Client: My target is bacterial ribosome-binding factor A. What is the site like?

Consultant: It spans helices and the face of a beta sheet, mixing exposed hydrophobic side chains with charged ones. Every structure and binding effect we discuss is predicted by computation, not measured.

Client: Here is the target sequence: MDSNRQQKINRLIQKELSELFLLETKKTHGVIVSVTGVRVTPDLSLAHAYLSIFPSEKAADLLKNINDNVKSIRYDLGKRIAKQLRIIPDLRFHLDDSLDYIENIDRLLKND

And here is the starting design, a 71-residue helical minibinder: NDWEELIKARMKIEEKRLKFVKRVKKKMKKAMPEHAKSKKQSAATEALYRKIYHVVEEAEFLLKAQLAALQ

Predicted structure:
């Protein structure tokens, strides 16, 4: 279970990353990236960010490119939140599989 | 313009996802009384079921928030 400080950091990073990806999407039409969740580690050193990417056929290549450019993204994030966090966590990006999880739950429920 | 069309396409997908998540939530809510009546029911199984239900509720909340932000 995440602490209150972790939860506040999760929300802050999710908000600011969402704005960064929205700005980038406006420059390069054809892809929308949504940040659906952030979970920072208990020691606050690493934040896992979960992305929903549309259209889905571009998701894997874009995820790889995002992770290859994580230092630049972290730098831009740091400029936005420097007044709120003394230490900016490292970032790792993942595709959001929550709908896949819920689809599996739905299959296990007998009332289809 | 292309941006507006991409946003509309994204909204359509998120609306479909929200409807799906709502259906799963309803299925789980209906199954809770029957699950509680099972002789094989344990406290650990009940806790897991409630945890999964919370995940579905959280997904619903986030999808509603995403749809509001896209408007």
């Amino acid at each position: 279970m995440d602490s209150n400080r972790q939860q506040k950091i999760n929300r802050l990073i999710q908000k600011e990353l969402s704005e960064l990806f929205l700005l980038e999407t406006k420059k390069t039409h054809g892809v929308i990236v949504s940040v659906t969740g952030v979970r920072v580690t208990p020691d606050l050193s690493l934040a896992h960010a979960y992305l929903s990417i549309f259209p889905s056929e571009k998701a894997a290549d874009l995820l790889k490119n995002i992770n290859d450019n994580v230092k630049s993204i972290r730098y831009d994030l740091g400029k936005r939140i420097a007044k709120q966090l003394r230490i900016i966590p490292d970032l790792r990006f993942h595709l959001d599989d929550s709908l896949d999880y819920i689809e599996n739950i739905d299959r296990l429920l007998k009332n289809d | 313009n292309d941006w507006e069309e991409l946003i509309k396409a994204r909204m359509k997908i998120e609306e479909k996802r929200l409807k799906f998540v709502k259906r799963v939530k309803k299925k789980m809510k209906k199954a809770m009384p029957e699950h509680a009546k099972s002789k094989k029911q344990s406290a650990a199984t009940e806790a897991l079921y409630r945890k999964i239900y919370h995940v579905v509720e959280e997904a619903e909340f986030l999808l509603k928030a995403q749809l509001a932000a896209l408007q």

The first mutant swaps binder Arg10 to Tyr and Phe20 to Leu. What happens?

Consultant: Arg10 lies against target Ile32 and Phe54 and hydrogen-bonds to Ser34 and Ser52, while Phe20 covers target Ile102, Glu103 and Asp106. The modelled interface improves, making this the current lead. Tyr10 keeps all but the Ser52 bond, and Leu20 covers the same patch. Binder Val21 now reaches target Ile102, and binder Lys27 hydrogen-bonds to target Asn111 and the Asp106 backbone. The smaller leucine may let the helix settle closer, but neither swap can be credited alone.

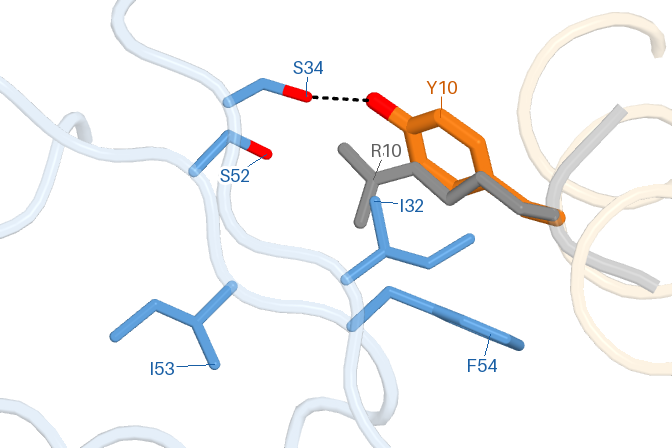
Arg10 to Tyr near target Ile32, Ser34, Ser52 and Phe54, with the old side chain gray, the new one orange and target residues blue. Dashes in these pictures mark polar contacts in a single prediction; a bond that most other predictions lack is treated as absent in the text.

Client: What about Ile13 to Tyr with Arg23 to Tyr?

Consultant: Ile13 rests on target Phe54, and Arg23 forms a salt bridge with target Asp106. This mutant underperforms the current lead in silico and has no reliable pose. Crowding at Phe54 or the lost charge could be responsible.

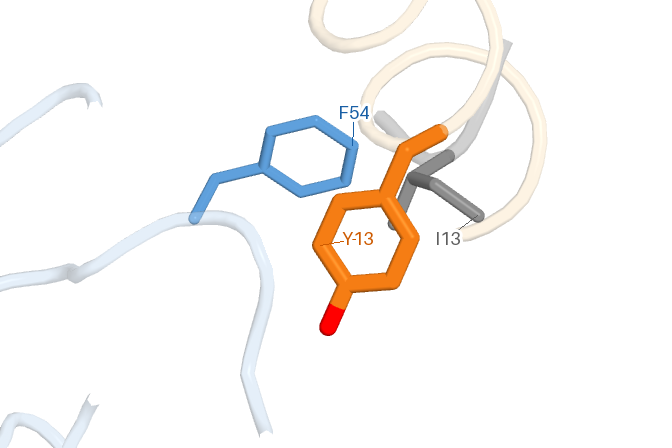
Ile13 to Tyr beside target Phe54.

Client: And Val24 to Met with Glu34 to Ile?

Consultant: Val24 sits against target Ile102 and Asp106, while Glu34 makes no lasting contact. The modelled interface deteriorates. The binder's placement is uncertain, so it is only a guess that methionine is too long here.

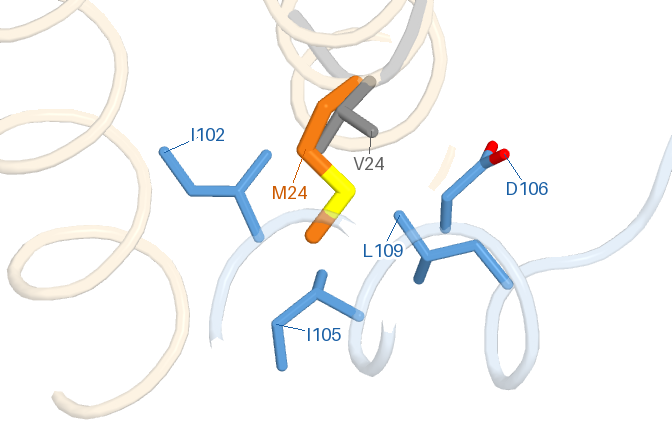
Val24 to Met, laid onto the earlier pose, near target Ile102, Ile105, Asp106 and Leu109.

Client: How does Arg17 to Val fare?

Consultant: Arg17 leans on target Leu99. The mutant underperforms badly in silico, and no trustworthy pose emerges. Valine probably lacks the reach, and its branched shape is also less suited to a helix.

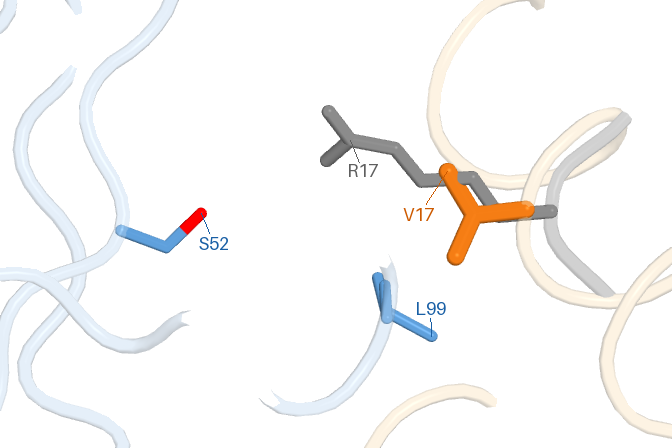
Arg17 to Val, laid onto the earlier pose, near target Ser52 and Leu99.

Client: Suppose we swap Lys27 to Arg.

Consultant: Lys27 pairs with target Asp106, hydrogen-bonds to its backbone and to Asn111, and lies along Leu109. With arginine, the modelled interface deteriorates. There is no dependable pose to inspect, but since the charge is unchanged, lysine's slimmer tip may matter.

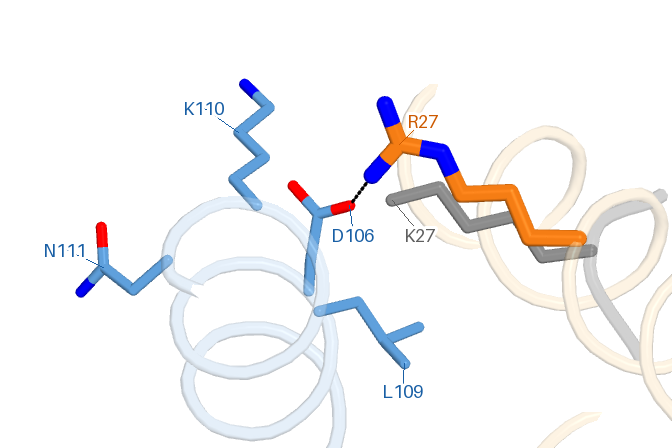
Lys27 to Arg among target Asp106, Leu109, Lys110 and Asn111.

Client: What does Val55 to Phe do on the binder's second helix?

Consultant: Val55 touches target Tyr101 and Ile102. The modelled interface holds about level, so the current lead stays. Phe55 adds target Ser98, but binder Met28 loses target Leu109 and binder Ile52 loses target Ile105. The gain and losses plausibly cancel.

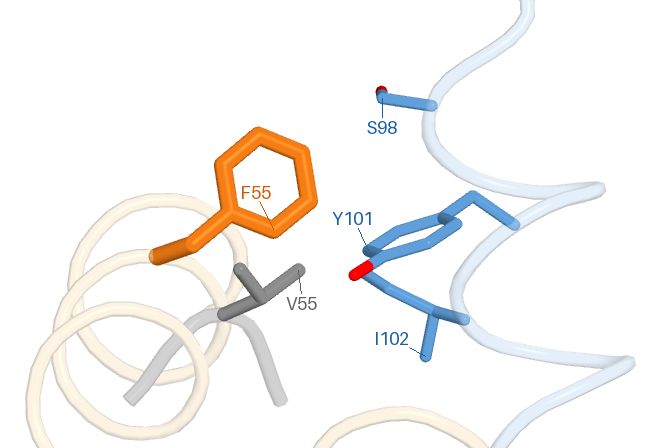
Val55 to Phe against target Ser98, Tyr101 and Ile102.

Client: And Leu62 to Asn, on the same helix?

Consultant: Leu62 only grazes target Thr36. This mutant outperforms in silico and becomes the current lead. Asn62 sits against Thr36 and hydrogen-bonds to its backbone and to target Gln14. An amide seems to suit this polar spot, where leucine can offer no hydrogen bonds.

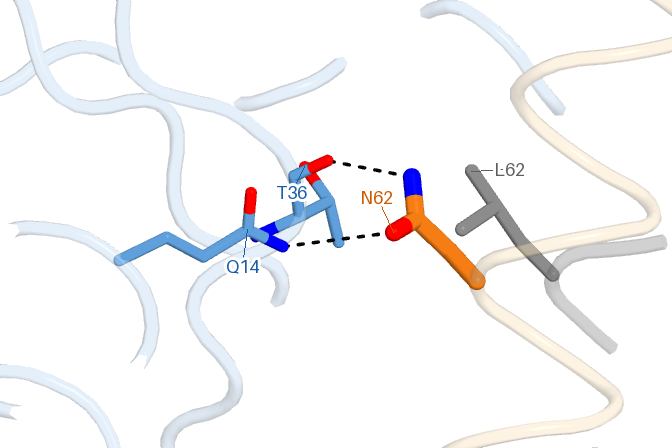
Leu62 to Asn near target Gln14 and Thr36.

Client: What comes of Arg17 to Met?

Consultant: Arg17 still rests on target Leu99, and with this swap the modelled interface deteriorates sharply. Met17 keeps Leu99 and adds target Phe54, while contacts near the binder's start rearrange, with Leu6 leaving target Gly30 and Val31. Hydrophobic contact is apparently not enough, so arginine's polar tip may be important.

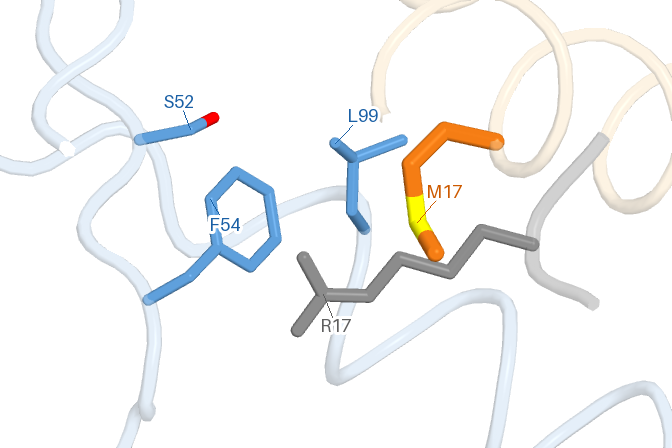
Arg17 to Met near target Ser52, Phe54 and Leu99.

Client: How about Tyr10 to Val?

Consultant: Tyr10 contacts target Ile32 and Phe54 and hydrogen-bonds to Ser34. In silico, the mutant underperforms. Val10 merely brushes target Leu22, and binder Trp3 and Leu6 change partners. Valine is probably too small to replace the ring, and it has no hydroxyl.

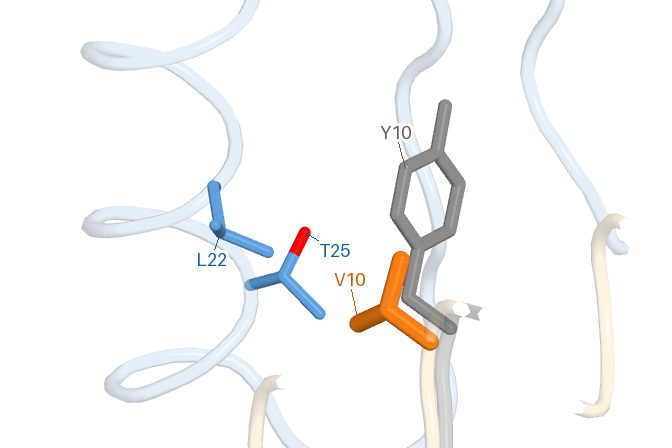
Tyr10 to Val near target Leu22 and Thr25, with the old binder laid onto the new pose.

Client: And Arg23 to Val?

Consultant: Arg23 has that salt bridge to target Asp106. The modelled interface deteriorates. Val23 scarcely reaches Asp106, and binder Lys27 loses its hydrogen bonds to the target. That suggests a positive charge here helps hold the neighboring contacts in place.

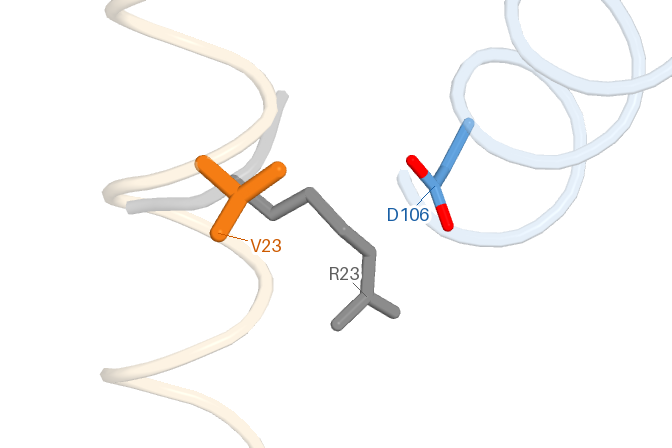
Arg23 to Val beside target Asp106.

Client: What if Arg17 to Trp comes with Lys30 to Asn?

Consultant: Arg17 meets target Leu99, and Lys30 forms a salt bridge with target Asp112. The pair underperforms in silico by a wide margin. Trp17 touches target Phe54 and Leu99, while Asn30 finds no stable partner. This resembles the Met17 result, though the lost salt bridge may contribute too.

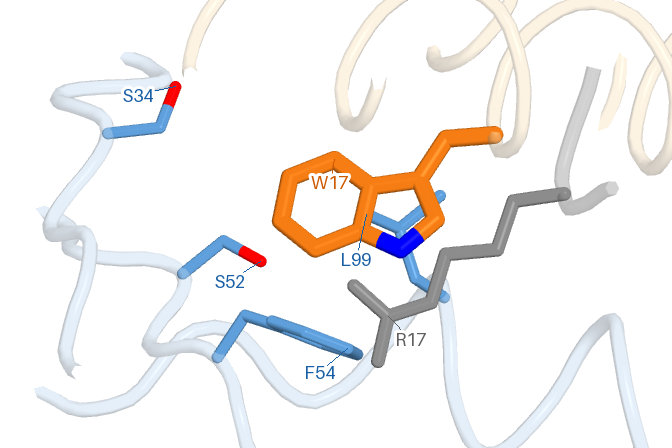
Arg17 to Trp among target Ser34, Ser52, Phe54 and Leu99.

Client: What do Ile7 to Ala and Pro33 to Lys do together?

Consultant: Ile7 just skims target Ile32, and Pro33 has no regular contact with the target. The modelled interface improves, and both swaps join the current lead. The contacts are essentially unchanged and don't explain it. Alanine and lysine both favor helices more than the residues they replace, which might steady the binder's first helix.

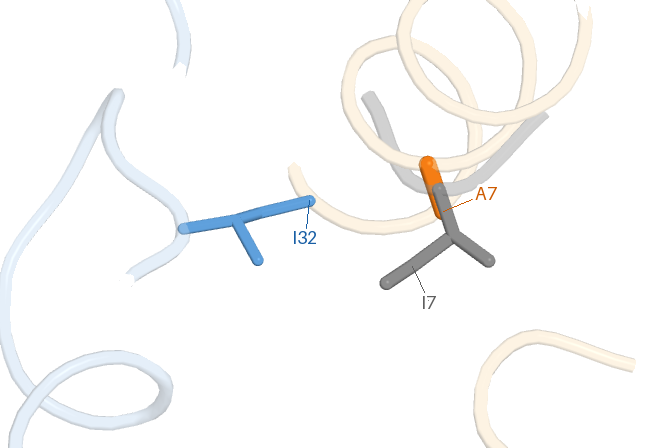
Ile7 to Ala beside target Ile32.

Client: What about Trp3 to Met?

Consultant: Trp3 spreads over target Leu22, Thr25, Lys26 and Ile32. This mutant underperforms in silico. The pose shifts, Met3 touches only target Leu23, and binder Leu6 moves from target Gly30, Val31 and Ile32 to Lys26. Methionine seems to give up the ring's broad contact for too little in return.

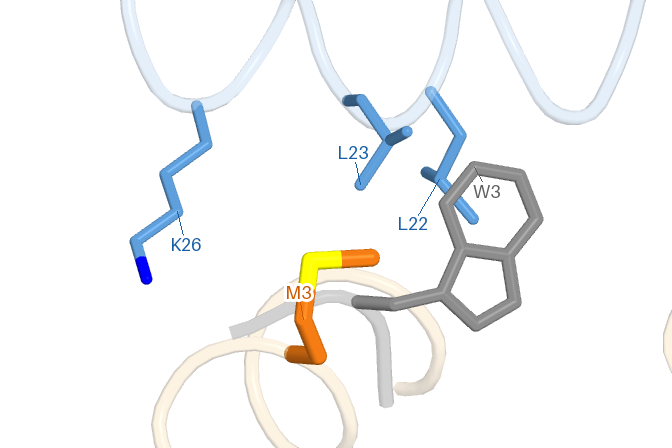
Trp3 to Met near target Leu22, Leu23 and Lys26, with the old binder laid onto the new pose.

Client: And Trp3 to Arg?

Consultant: Starting from the same tryptophan contacts, the modelled interface improves, and this becomes the current lead. Arg3 forms a salt bridge with target Glu19 and lies along Leu22 and Leu23. Binder Asp2 pairs with target Lys26, and binder Leu6 trades target Gly30, Val31 and Ile32 for those two leucines. Methionine also offers a flexible chain, so arginine's charge is the likely difference.

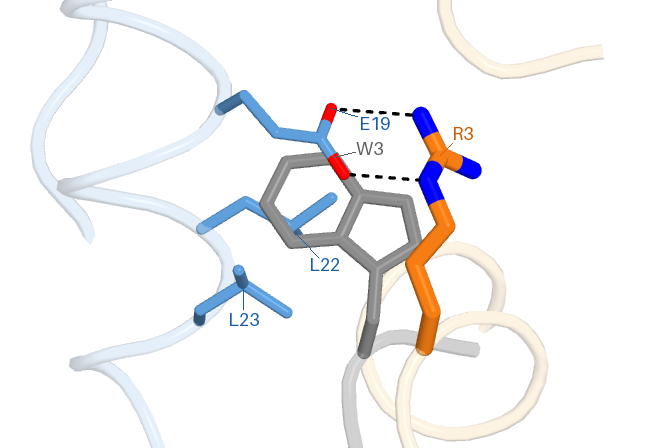
Trp3 to Arg near target Glu19, Leu22 and Leu23, with the old binder laid onto the new pose.

Client: How does Tyr10 to Ser compare?

Consultant: In the current lead, Tyr10 nestles against target Leu22, Ile32 and Val33 and hydrogen-bonds to the Val33 backbone. The modelled interface deteriorates greatly. Ser10 hardly reaches Leu22 and Ile32, and binder Glu14 loses target Ile32. A hydroxyl apparently does little without the ring to position it and fill the space.

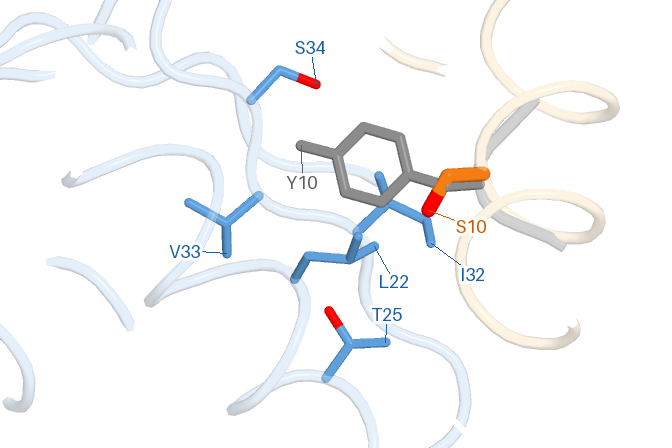
Tyr10 to Ser among target Leu22, Ile32, Val33 and Ser34.

Client: And Tyr10 to Met with Arg23 to Lys?

Consultant: Tyr10 holds that same patch, and Arg23 pairs with target Asp106. The mutant underperforms in silico. Lys23 keeps the salt bridge, while Met10 retains target Leu22 and Ile32 but loses Val33 and its backbone bond. Binder Leu6, Ile13 and Glu14 also lose contacts. Losing tyrosine is the likelier cause, though the swaps aren't separated.

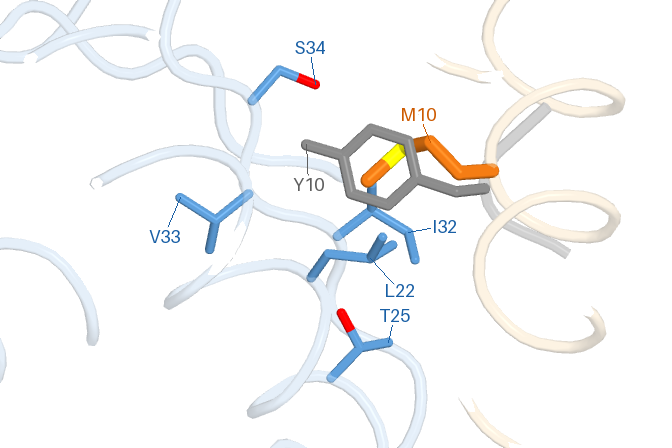
Tyr10 to Met among target Leu22, Ile32, Val33 and Ser34.

Client: Which design ranks highest overall?

Consultant: The one carrying Trp3 to Arg, Ile7 to Ala, Arg10 to Tyr, Phe20 to Leu, Pro33 to Lys and Leu62 to Asn. It far outperforms the start in silico, and its interface is predicted with confidence.

Its sequence is: NDREELAKAYMKIEEKRLKLVKRVKKKMKKAMKEHAKSKKQSAATEALYRKIYHVVEEAEFNLKAQLAALQ

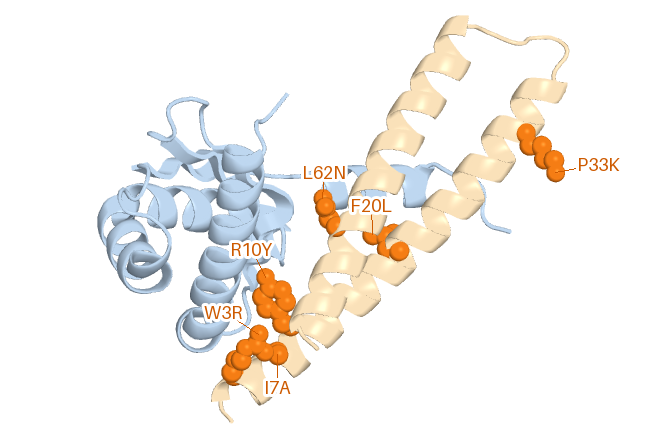
The whole final complex, with the target pale blue, the binder pale orange and side chains that differ from the start as orange spheres.

Client: So what does this target want from a binder?

Consultant: The predictions favor a long helix that covers hydrophobic patches and makes salt bridges toward both ends. At binder position 3, they favor arginine, which reaches target Glu19 across Leu22 and Leu23. Position 10 suits tyrosine, with its ring on target Leu22 and Ile32 and a hydrogen bond to the Val33 backbone. Position 17 suits arginine, which in the final model touches target Leu99 and hydrogen-bonds to Ser52.

Further along, the predictions favor modest aliphatic side chains, with binder Leu20, Val21, Val24, Ile52, Val55 and Val56 surrounding target Tyr101, Ile102 and Ile105. Positive charges at binder 23, 27 and 30 meet target Asp106 and Asp112. Asparagine is preferred to leucine at binder 62, although its hydrogen bonds are not among the final model's contacts.

They argue most strongly against hydrophobic replacements for binder Arg17 and a tiny side chain at 10. They also disfavor valine at 10, methionine at 3, removing the charge at 23 and even arginine for lysine at 27. Extra bulk brings no predicted gain at 55, and looks doubtful at 13 and 24, where it appears only in paired swaps.